# A nanobody against a sigma 54 core-binding domain

A phenylalanine projects from a helix of the target, with a glutamate and an arginine close by, so a binder meets an aromatic ring and both signs of charge in one small patch. The target is the RNA polymerase sigma factor 54 core-binding domain-containing protein of Niallia circulans, possibly just one domain of it.

Target sequence: MNNPLIEVDQYIDEKINNLIDYVKSPSGNLYDFLLEQARFLNLSTLDFKYLSYFIYTVDENGYLSQPLESICSDFHIEKEKGEFILDILHGLEPAGIGARNLQESLLIQLQRKYSDNKLAQLIITDYFNLFASKKWRLIEKKLSVSIKKIQEIKDLIETLQPRPGL

Starting nanobody: QVQLQESGGGLVQPGGSLRLSCIASGRSISSFSVGWFRQVPGKERTFVSGIFVSDGSTYYVNSVKGRFTISRDRAKNTVYLQMNSLKPEDTAVYYCAAADVEEMKPYWGQGTQVTVSS

A model of the two together, with the target as the first chain:
């Protein structure tokens, strides 16, 4: 009888090779950098293969190029396992890599680099559209914070990397 | 089994330099990836730099590019991290790790303290 882990390994290898052929952008240097870090995480062989697939879905800007649900469907894995693998990817360098979108990437970077700045995190989490639209007075009103404080948050966010893959 | 021994940490002023060594014993690391990680108390260990010992390909996080240089001496089974232009933000315990692609389980050293303060 076949070893199920061997069958899964072969399926994952086929998906990785197909993804490499399909993804037309980031330099192998980014992928090698992420894979290098993954080798030190003490992952099972299967979890390393899953993480490798997630790594190859990262586009040239550093964002996940496929929805998590689609990746999980391709591997017939539980949503919770997919979230576990994605959390591992989000913990790698550079900060913000593998995020689903800009908002998530900035939040990951804030949580890693400025974990004590809860106002910045709140603005990116709950007021991102207002922040991106420069509705400073509305944010000032809703959060009861000064325009000077909002300027400090703006300056802080400007130090982050909107495209961590570059 | 591979045992890793770090050395070269210490106290240095901002702008100064230190050279860390990671000496491996038990097996040759010529086919290994070797990485340096650092950890500030209360935070997770983070990657700093890595090298494929076989071909010498190197990798760095952005915060150390141009200041840190990782290198190898295959004859001495040793990897070095040359740290120049040190900043207070570089203060951490530095760990060496070695991983063979085939084994999936890294070996870790005990860590060496680097402190950058005036």
């Amino acid at each position: 009888m076949n070893n199920p882990l061997i069958e899964v390994d072969q399926y994952i290898d086929e998906k990785i090779n197909n993804l490499i052929d399909y993804v037309k952008s980031p330099s192998g240097n980014l992928y090698d950098f992420l894979l290098e870090q993954a080798r030190f995480l003490n992952l099972s062989t299967l979890d390393f293969k899953y993480l490798s697939y997630f790594i190859y879905t990262v586009d040239e800007n550093g964002y996940l190029s496929q929805p998590l649900e689609s990746i999980c469907s391709d591997f017939h894995i539980e949503k919770e396992k997919g979230e576990f693998i994605l959390d591992i990817l989000h913990g790698l360098e550079p900060a913000g890599i593998g995020a689903r979108n800009l908002q998530e990437s900035l939040l990951i970077q804030l949580q890693r680099k400025y974990s004590d700045n809860k106002l910045a995190q709140l603005i990116i989490t709950d007021y991102f559209n207002l922040f991106a639209s420069k509705k400073w007075r509305l944010i000032e009103k809703k959060l009861s914070v000064s325009i000077k404080k909002i300027q400090e948050i703006k300056d802080l966010i400007e130090t982050l990397q909107p495209r961590p893959g570059l | 089994q591979v045992q890793l021994q770090e050395s070269g940490g210490g106290l240095v002023q901002p702008g100064g330099s230190l050279r860390l060594s990671c000496i491996a014993s038990g097996r040759s690391i010529s086919s290994f990836s070797v990485g340096w990680f650092r950890q500030v108390p209360g935070k997770e260990r983070t990657f700093v730099s890595g090298i494929f010992v076989s071909d010498g390909s190197t990798y760095y996080v952005n915060s150390v590019k141009g200041r840190f240089t990782i290198s190898r001496d295959r004859a001495k089974n040793t990897v070095y991290l040359q740290m120049n232009s040190l900043k207070p933000e570089d203060t951490a315990v530095y760990y060496c790790a070695a991983a063979d692609v085939e084994e999936m389980k890294p070996y870790w050293g005990q860590g060496t303290q680097v402190t950058v303060s005036s």

Every structure here, and every gain, loss or tie, is computed rather than measured.

The ring is target Phe40, and binder Phe37, Ala97, Ala99 and Pro106 gather around it. Its charged neighbours are target Glu36 and Arg39. Each candidate makes swaps in the incumbent, the best nanobody so far, and is judged against it.

## Asp55→Gly and Pro106→Ala

Asp55 in CDR2 has no lasting contact, while Pro106 in CDR3 rests on target Phe40 and Asn42. All told, this variant is predicted to bind far more strongly, and becomes the incumbent. Ala106 keeps the ring contact and adds a backbone hydrogen bond to target Asn42. Alanine has the amide hydrogen that proline lacks, a plausible explanation, though Gly55 may contribute.

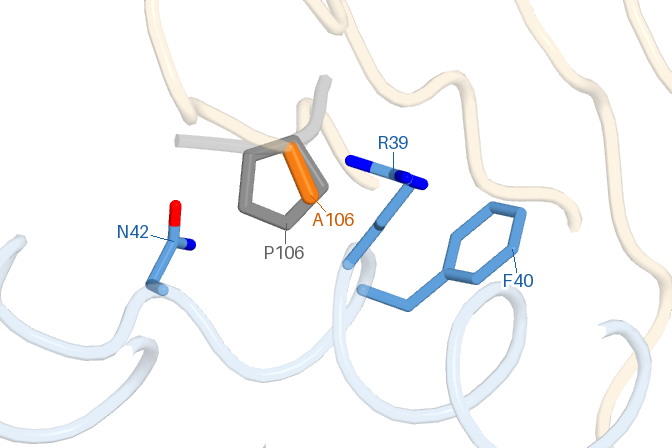
Pro106→Ala beside target Arg39, Phe40 and Asn42, with the old side chain gray, the new orange and the target blue. Throughout, dashed lines are the polar contacts of just the one model drawn; only those that persist from model to model count as bonds in the text.

## Phe52→Ile and Val101→Ile

Phe52 lies against target Glu36, and Val101 against target Arg39. Given these swaps, the model would expect greatly diminished binding. No reliable pose emerges, so contacts cannot explain the loss.

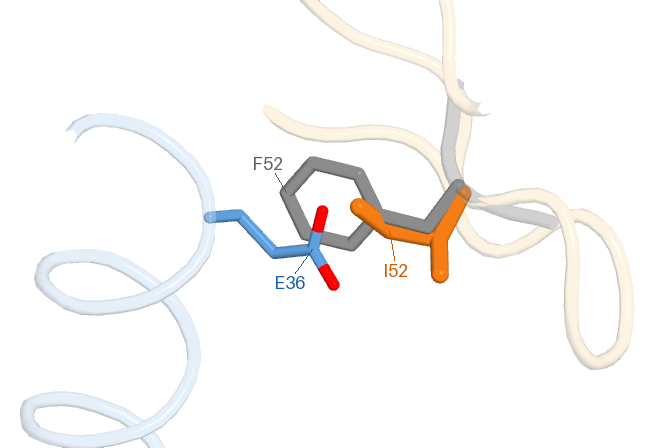
Phe52→Ile near target Glu36, overlaid on the incumbent's pose.

## Gly35→Asn and Ala98→Asn

Both original residues graze target Phe40. For this variant, predicted affinity declines sharply. The nanobody cannot be placed with confidence, perhaps because larger side chains crowd the ring's approach.

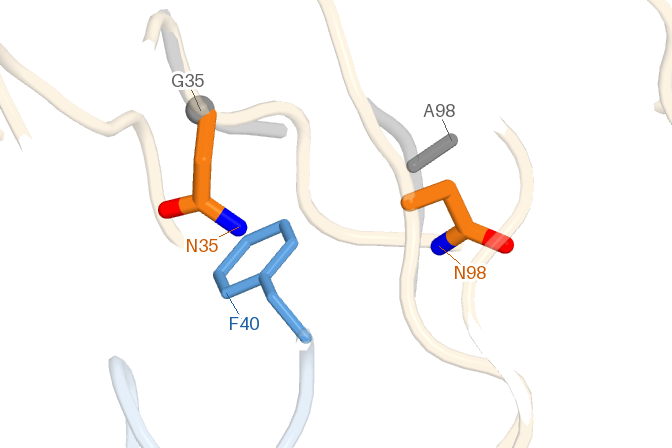
Gly35→Asn and Ala98→Asn near target Phe40, overlaid on the incumbent's pose.

## Phe52→Ser

The CDR2 ring of Phe52 leans on target Glu36. All told, the serine variant binds more strongly in the model, and is carried forward. Ser52 only brushes that glutamate, while binder Tyr59 regains its packing there. A small polar group probably suits the carboxylate's surroundings better than hydrophobic bulk.

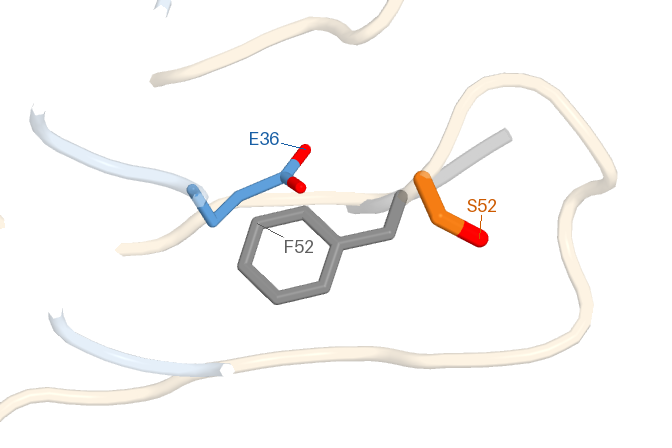
Phe52→Ser beside target Glu36.

## Ser33→Lys and Ala99→Met

Ser33 in CDR1 hydrogen-bonds to target Glu36, and Ala99 sits against target Arg39 and Phe40. Given these swaps, expected binding is much diminished. No dependable pose results. Lysine may repel the arginine, or methionine may not fit.

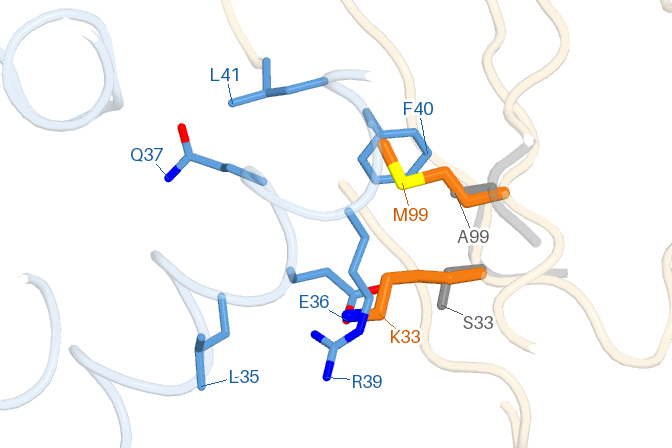
Ser33→Lys and Ala99→Met near target Glu36, Arg39 and Phe40, overlaid on the incumbent's pose.

## Ser33→Gly and Ala99→Gly

These swaps remove the hydroxyl bonded to target Glu36 and the methyl facing target Arg39 and Phe40. Predicted affinity declines steeply. The pose is uncertain, with lost contacts and looser loops both possible causes.

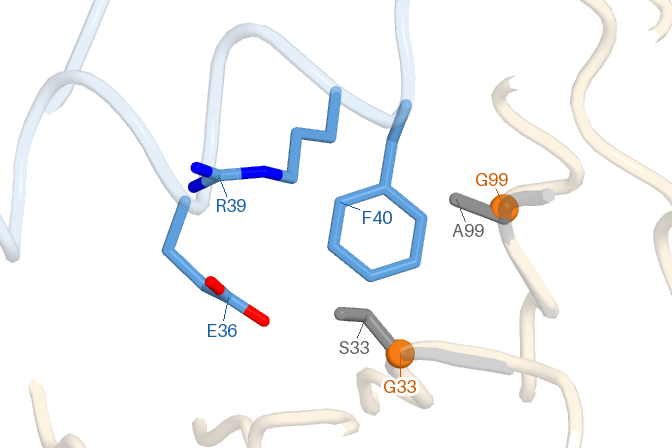
Ser33→Gly and Ala99→Gly near target Glu36, Arg39 and Phe40, overlaid on the incumbent's pose.

## Ser33→Asp and Glu103→Thr

Ser33 bonds to target Glu36, whereas Glu103 has no regular partner on the target. All told, this variant is predicted to bind more strongly, and both swaps stay. Asp33 forms a salt bridge with target Arg39 while pressing against the like-charged target Glu36. The attraction plausibly outweighs the repulsion, although Thr103's share cannot be separated.

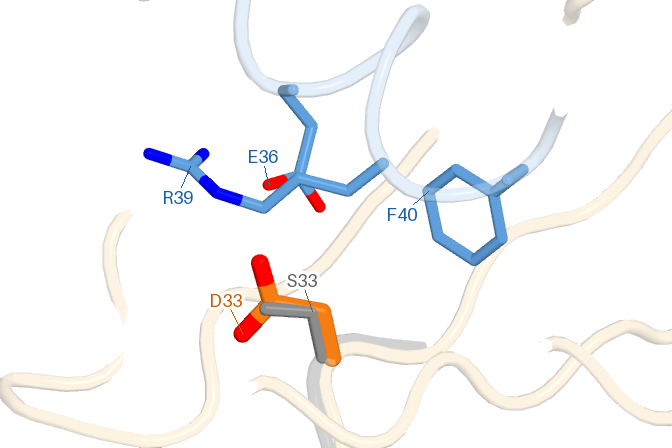
Ser33→Asp beside target Glu36, Arg39 and Phe40.

## Asp33→Tyr and Ala97→Met

Asp33 pairs with target Arg39, and Ala97 meets target Phe40. Given these swaps, the model would expect severely diminished binding. It finds no convincing pose, possibly because the charge is gone and both replacements are bulky.

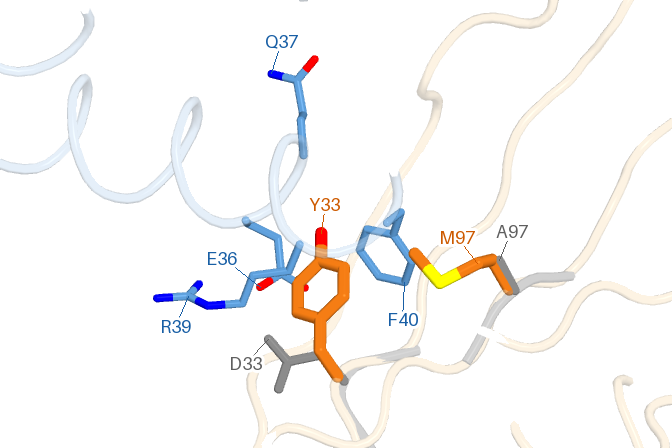
Asp33→Tyr and Ala97→Met near target Glu36, Arg39 and Phe40, overlaid on the incumbent's pose.

## Ala99→Val

Ala99 nestles against target Arg39 and Phe40. For the valine variant, computed affinity declines. Val99 touches both residues, but binder Asp33 loses its salt bridge. The branched side chain probably disturbs the arginine: a swap can keep its own contacts and still cost a neighbour's.

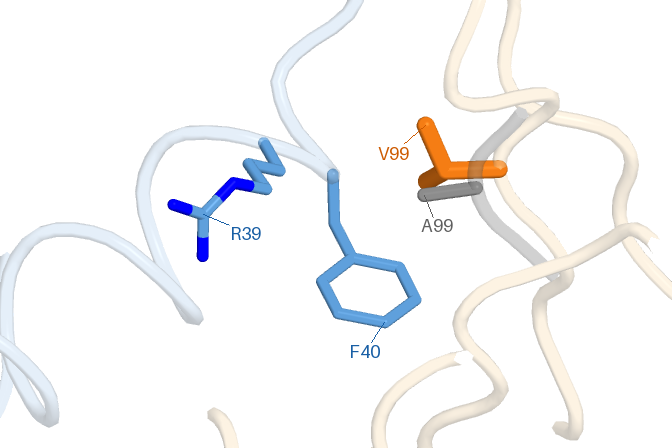
Ala99→Val beside target Arg39 and Phe40.

## Ala98→Phe and Ala106→Leu

Ala98 skims target Phe40, while Ala106 rests on it and bonds to target Asn42. All told, this variant is predicted to bind far more weakly. Phe98 still only skims the ring, and Leu106 touches both partners without the backbone bond. Binder Asp33 shifts its packing from target Glu36 to Arg39, and binder Phe47 reaches that glutamate. The added bulk may reseat the nanobody.

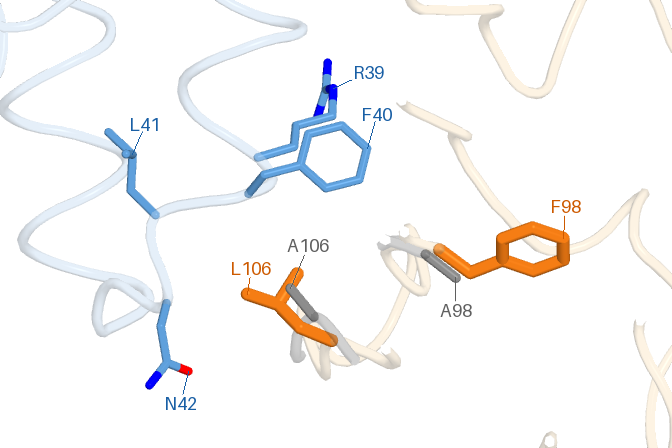
Ala98→Phe and Ala106→Leu beside target Arg39, Phe40 and Asn42.

## Asp33→Thr and Ala106→Pro

Asp33 bridges to target Arg39, and Ala106's backbone bonds to target Asn42. Given these swaps, expected binding is greatly diminished. Thr33 hydrogen-bonds to target Glu36 and touches the arginine, while Pro106 lies against target Phe40 and Asn42. These contacts apparently cannot replace the salt bridge and backbone bond together.

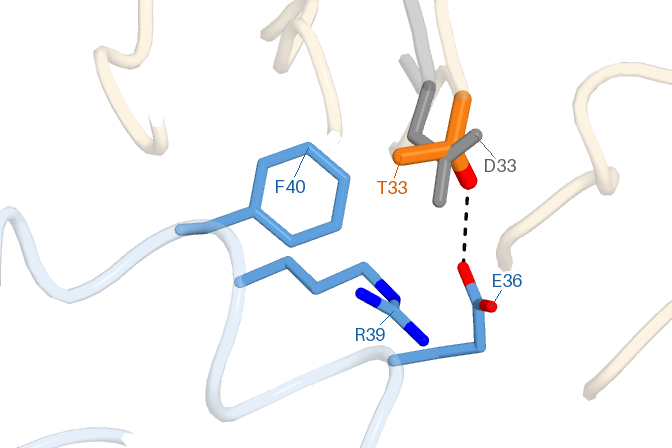
Asp33→Thr beside target Glu36, Arg39 and Phe40.

## Ile51→Met and Ser52→Tyr

Both original residues lightly touch target Glu36. For this variant, modelled affinity declines. Contacts remain faint, although Tyr52 also reaches target Arg39. The result fits a preference for a small residue at 52, but Met51 may share responsibility.

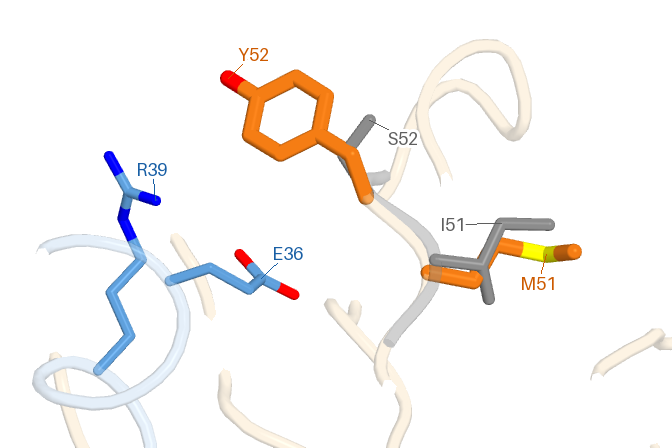
Ile51→Met and Ser52→Tyr beside target Glu36 and Arg39.

## Gly35→Gln and Tyr59→His

Gly35 grazes target Phe40, and Tyr59 spans target Asp32, Phe33 and Glu36. All told, this variant binds far more weakly in the model. Its placement is unresolved. Glutamine may intrude on the ring's space, and histidine may cover less of the helix.

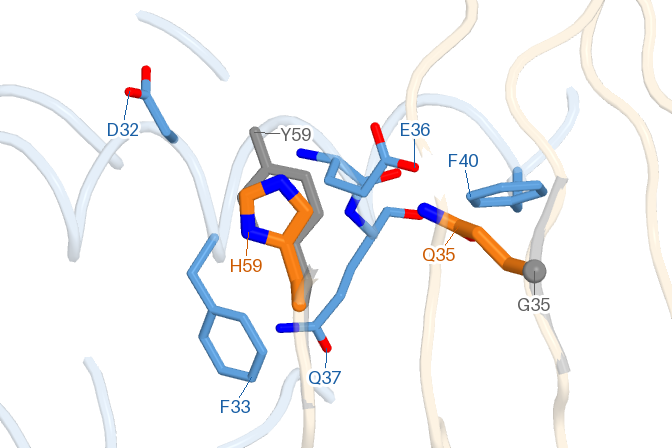
Gly35→Gln and Tyr59→His near target Asp32, Phe33, Glu36 and Phe40, overlaid on the incumbent's pose.

## Tyr59→Leu and Ala106→Val

Tyr59 covers target Asp32, Phe33 and Glu36, while Ala106 engages target Phe40 and Asn42. Given these swaps, the model would expect much diminished binding. Leu59 misses the aspartate and Val106 lacks the backbone bond. Either loss could matter, despite new packing between binder Val61 and target Phe33.

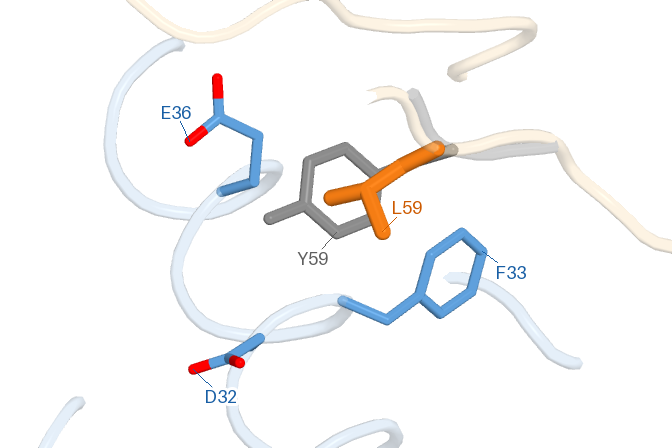
Tyr59→Leu beside target Asp32, Phe33 and Glu36.

## Ile51→Pro and Ala97→Pro

Ile51 brushes target Glu36, and Ala97 abuts target Phe40. Predicted affinity for this variant falls sharply. Both contacts persist, and binder Trp108 gains a hydrogen bond to target Phe40's backbone, while binder Asp33 stops packing against the glutamate. These changes explain little; the prolines may strain the nanobody's strands.

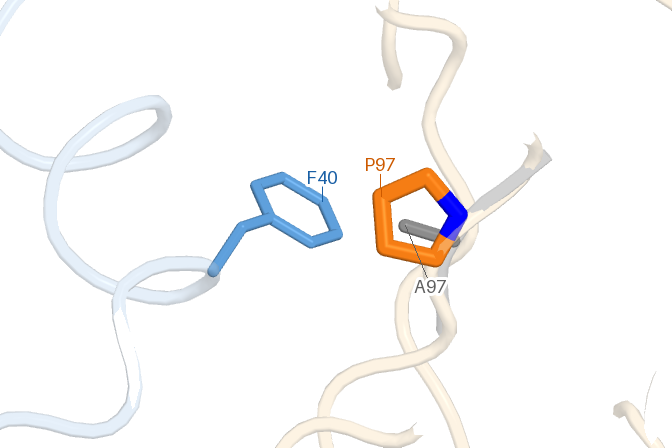
Ala97→Pro beside target Phe40.

## Val34→Leu and Ala97→Ile

Val34 just reaches target Glu36 and Phe40, and Ala97 lies against the ring. All told, this variant is predicted to bind more weakly. Both contact patterns survive, binder Asp33 and Phe47 join in around the ring, and binder Ala106 adds packing on target Asn42. The loss is unexplained, but more contacts need not mean a better fit.

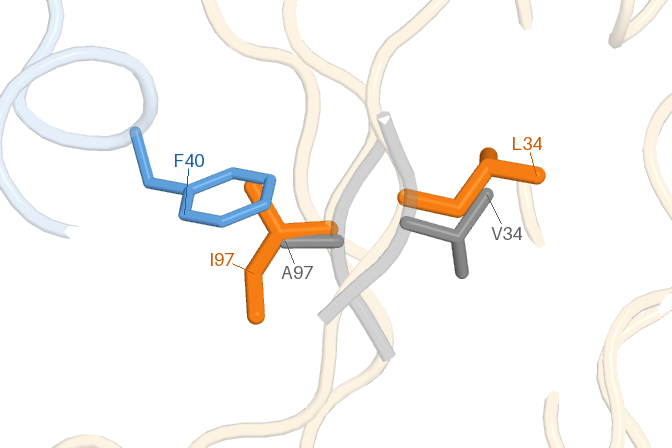
Val34→Leu and Ala97→Ile beside target Phe40.

## Ile29→Val and Ala106→Ser

Ile29 makes no persistent contact, while Ala106 meets target Phe40 and Asn42. Given these swaps, expected binding is essentially unaltered, and the incumbent stays. Ser106 preserves the packing and backbone bond, and adds a hydrogen bond to target Phe40's backbone. That bond may merely repay the cost of taking a hydroxyl out of water.

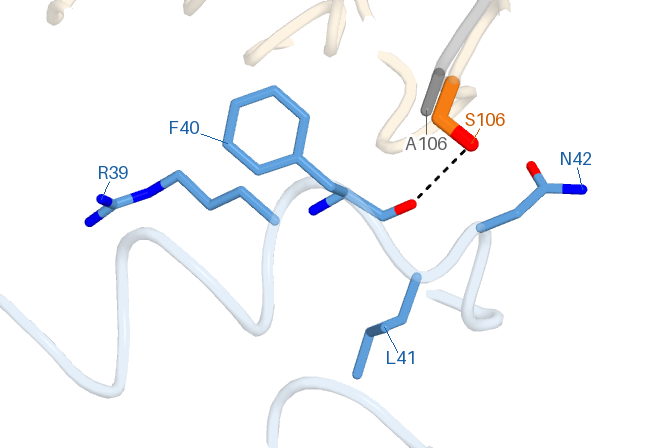
Ala106→Ser beside target Arg39, Phe40 and Asn42.

## The resulting design

The best design carries Ser33→Asp, Phe52→Ser, Asp55→Gly, Glu103→Thr and Pro106→Ala. Its interface is confidently modelled, and its predicted binding far exceeds the starting nanobody's.

Final sequence: QVQLQESGGGLVQPGGSLRLSCIASGRSISSFDVGWFRQVPGKERTFVSGISVSGGSTYYVNSVKGRFTISRDRAKNTVYLQMNSLKPEDTAVYYCAAADVETMKAYWGQGTQVTVSS

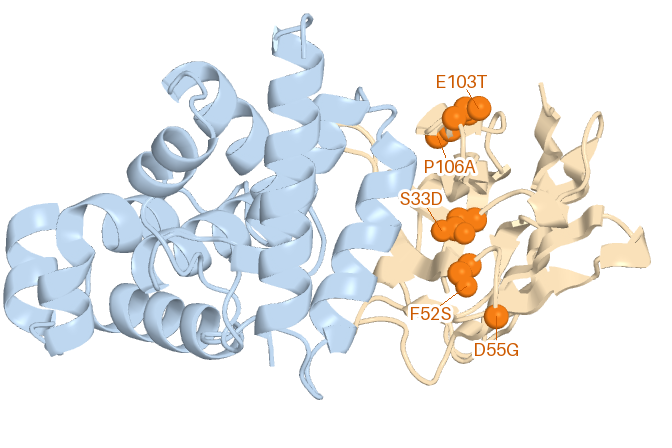
The final complex, with the target pale blue, the binder pale orange and side chains changed from the start as orange spheres.

The predictions favor a snug seat for target Phe40, built from binder Phe37 and alanines at 97, 99 and 106. Position 106 does best as alanine or serine, which keep the backbone bond to target Asn42. They also favor aspartate at binder position 33, paired with target Arg39, and a small polar residue at 52. Binder Phe47 and Tyr59 supply aromatic cover for target Phe33. Further out, binder Met104 meets target Phe48, binder Val61 meets target Glu93, and binder Lys43 hydrogen-bonds to target Arg112's backbone.

The predictions disfavor added bulk at 35, 52, 97, 98, 99 and 106, prolines at 51, 97 and 106, glycines at 33 and 99, and smaller replacements for Tyr59. Only Phe52→Ser and Ala99→Val are tested alone, so the other preferences are inferences from paired swaps.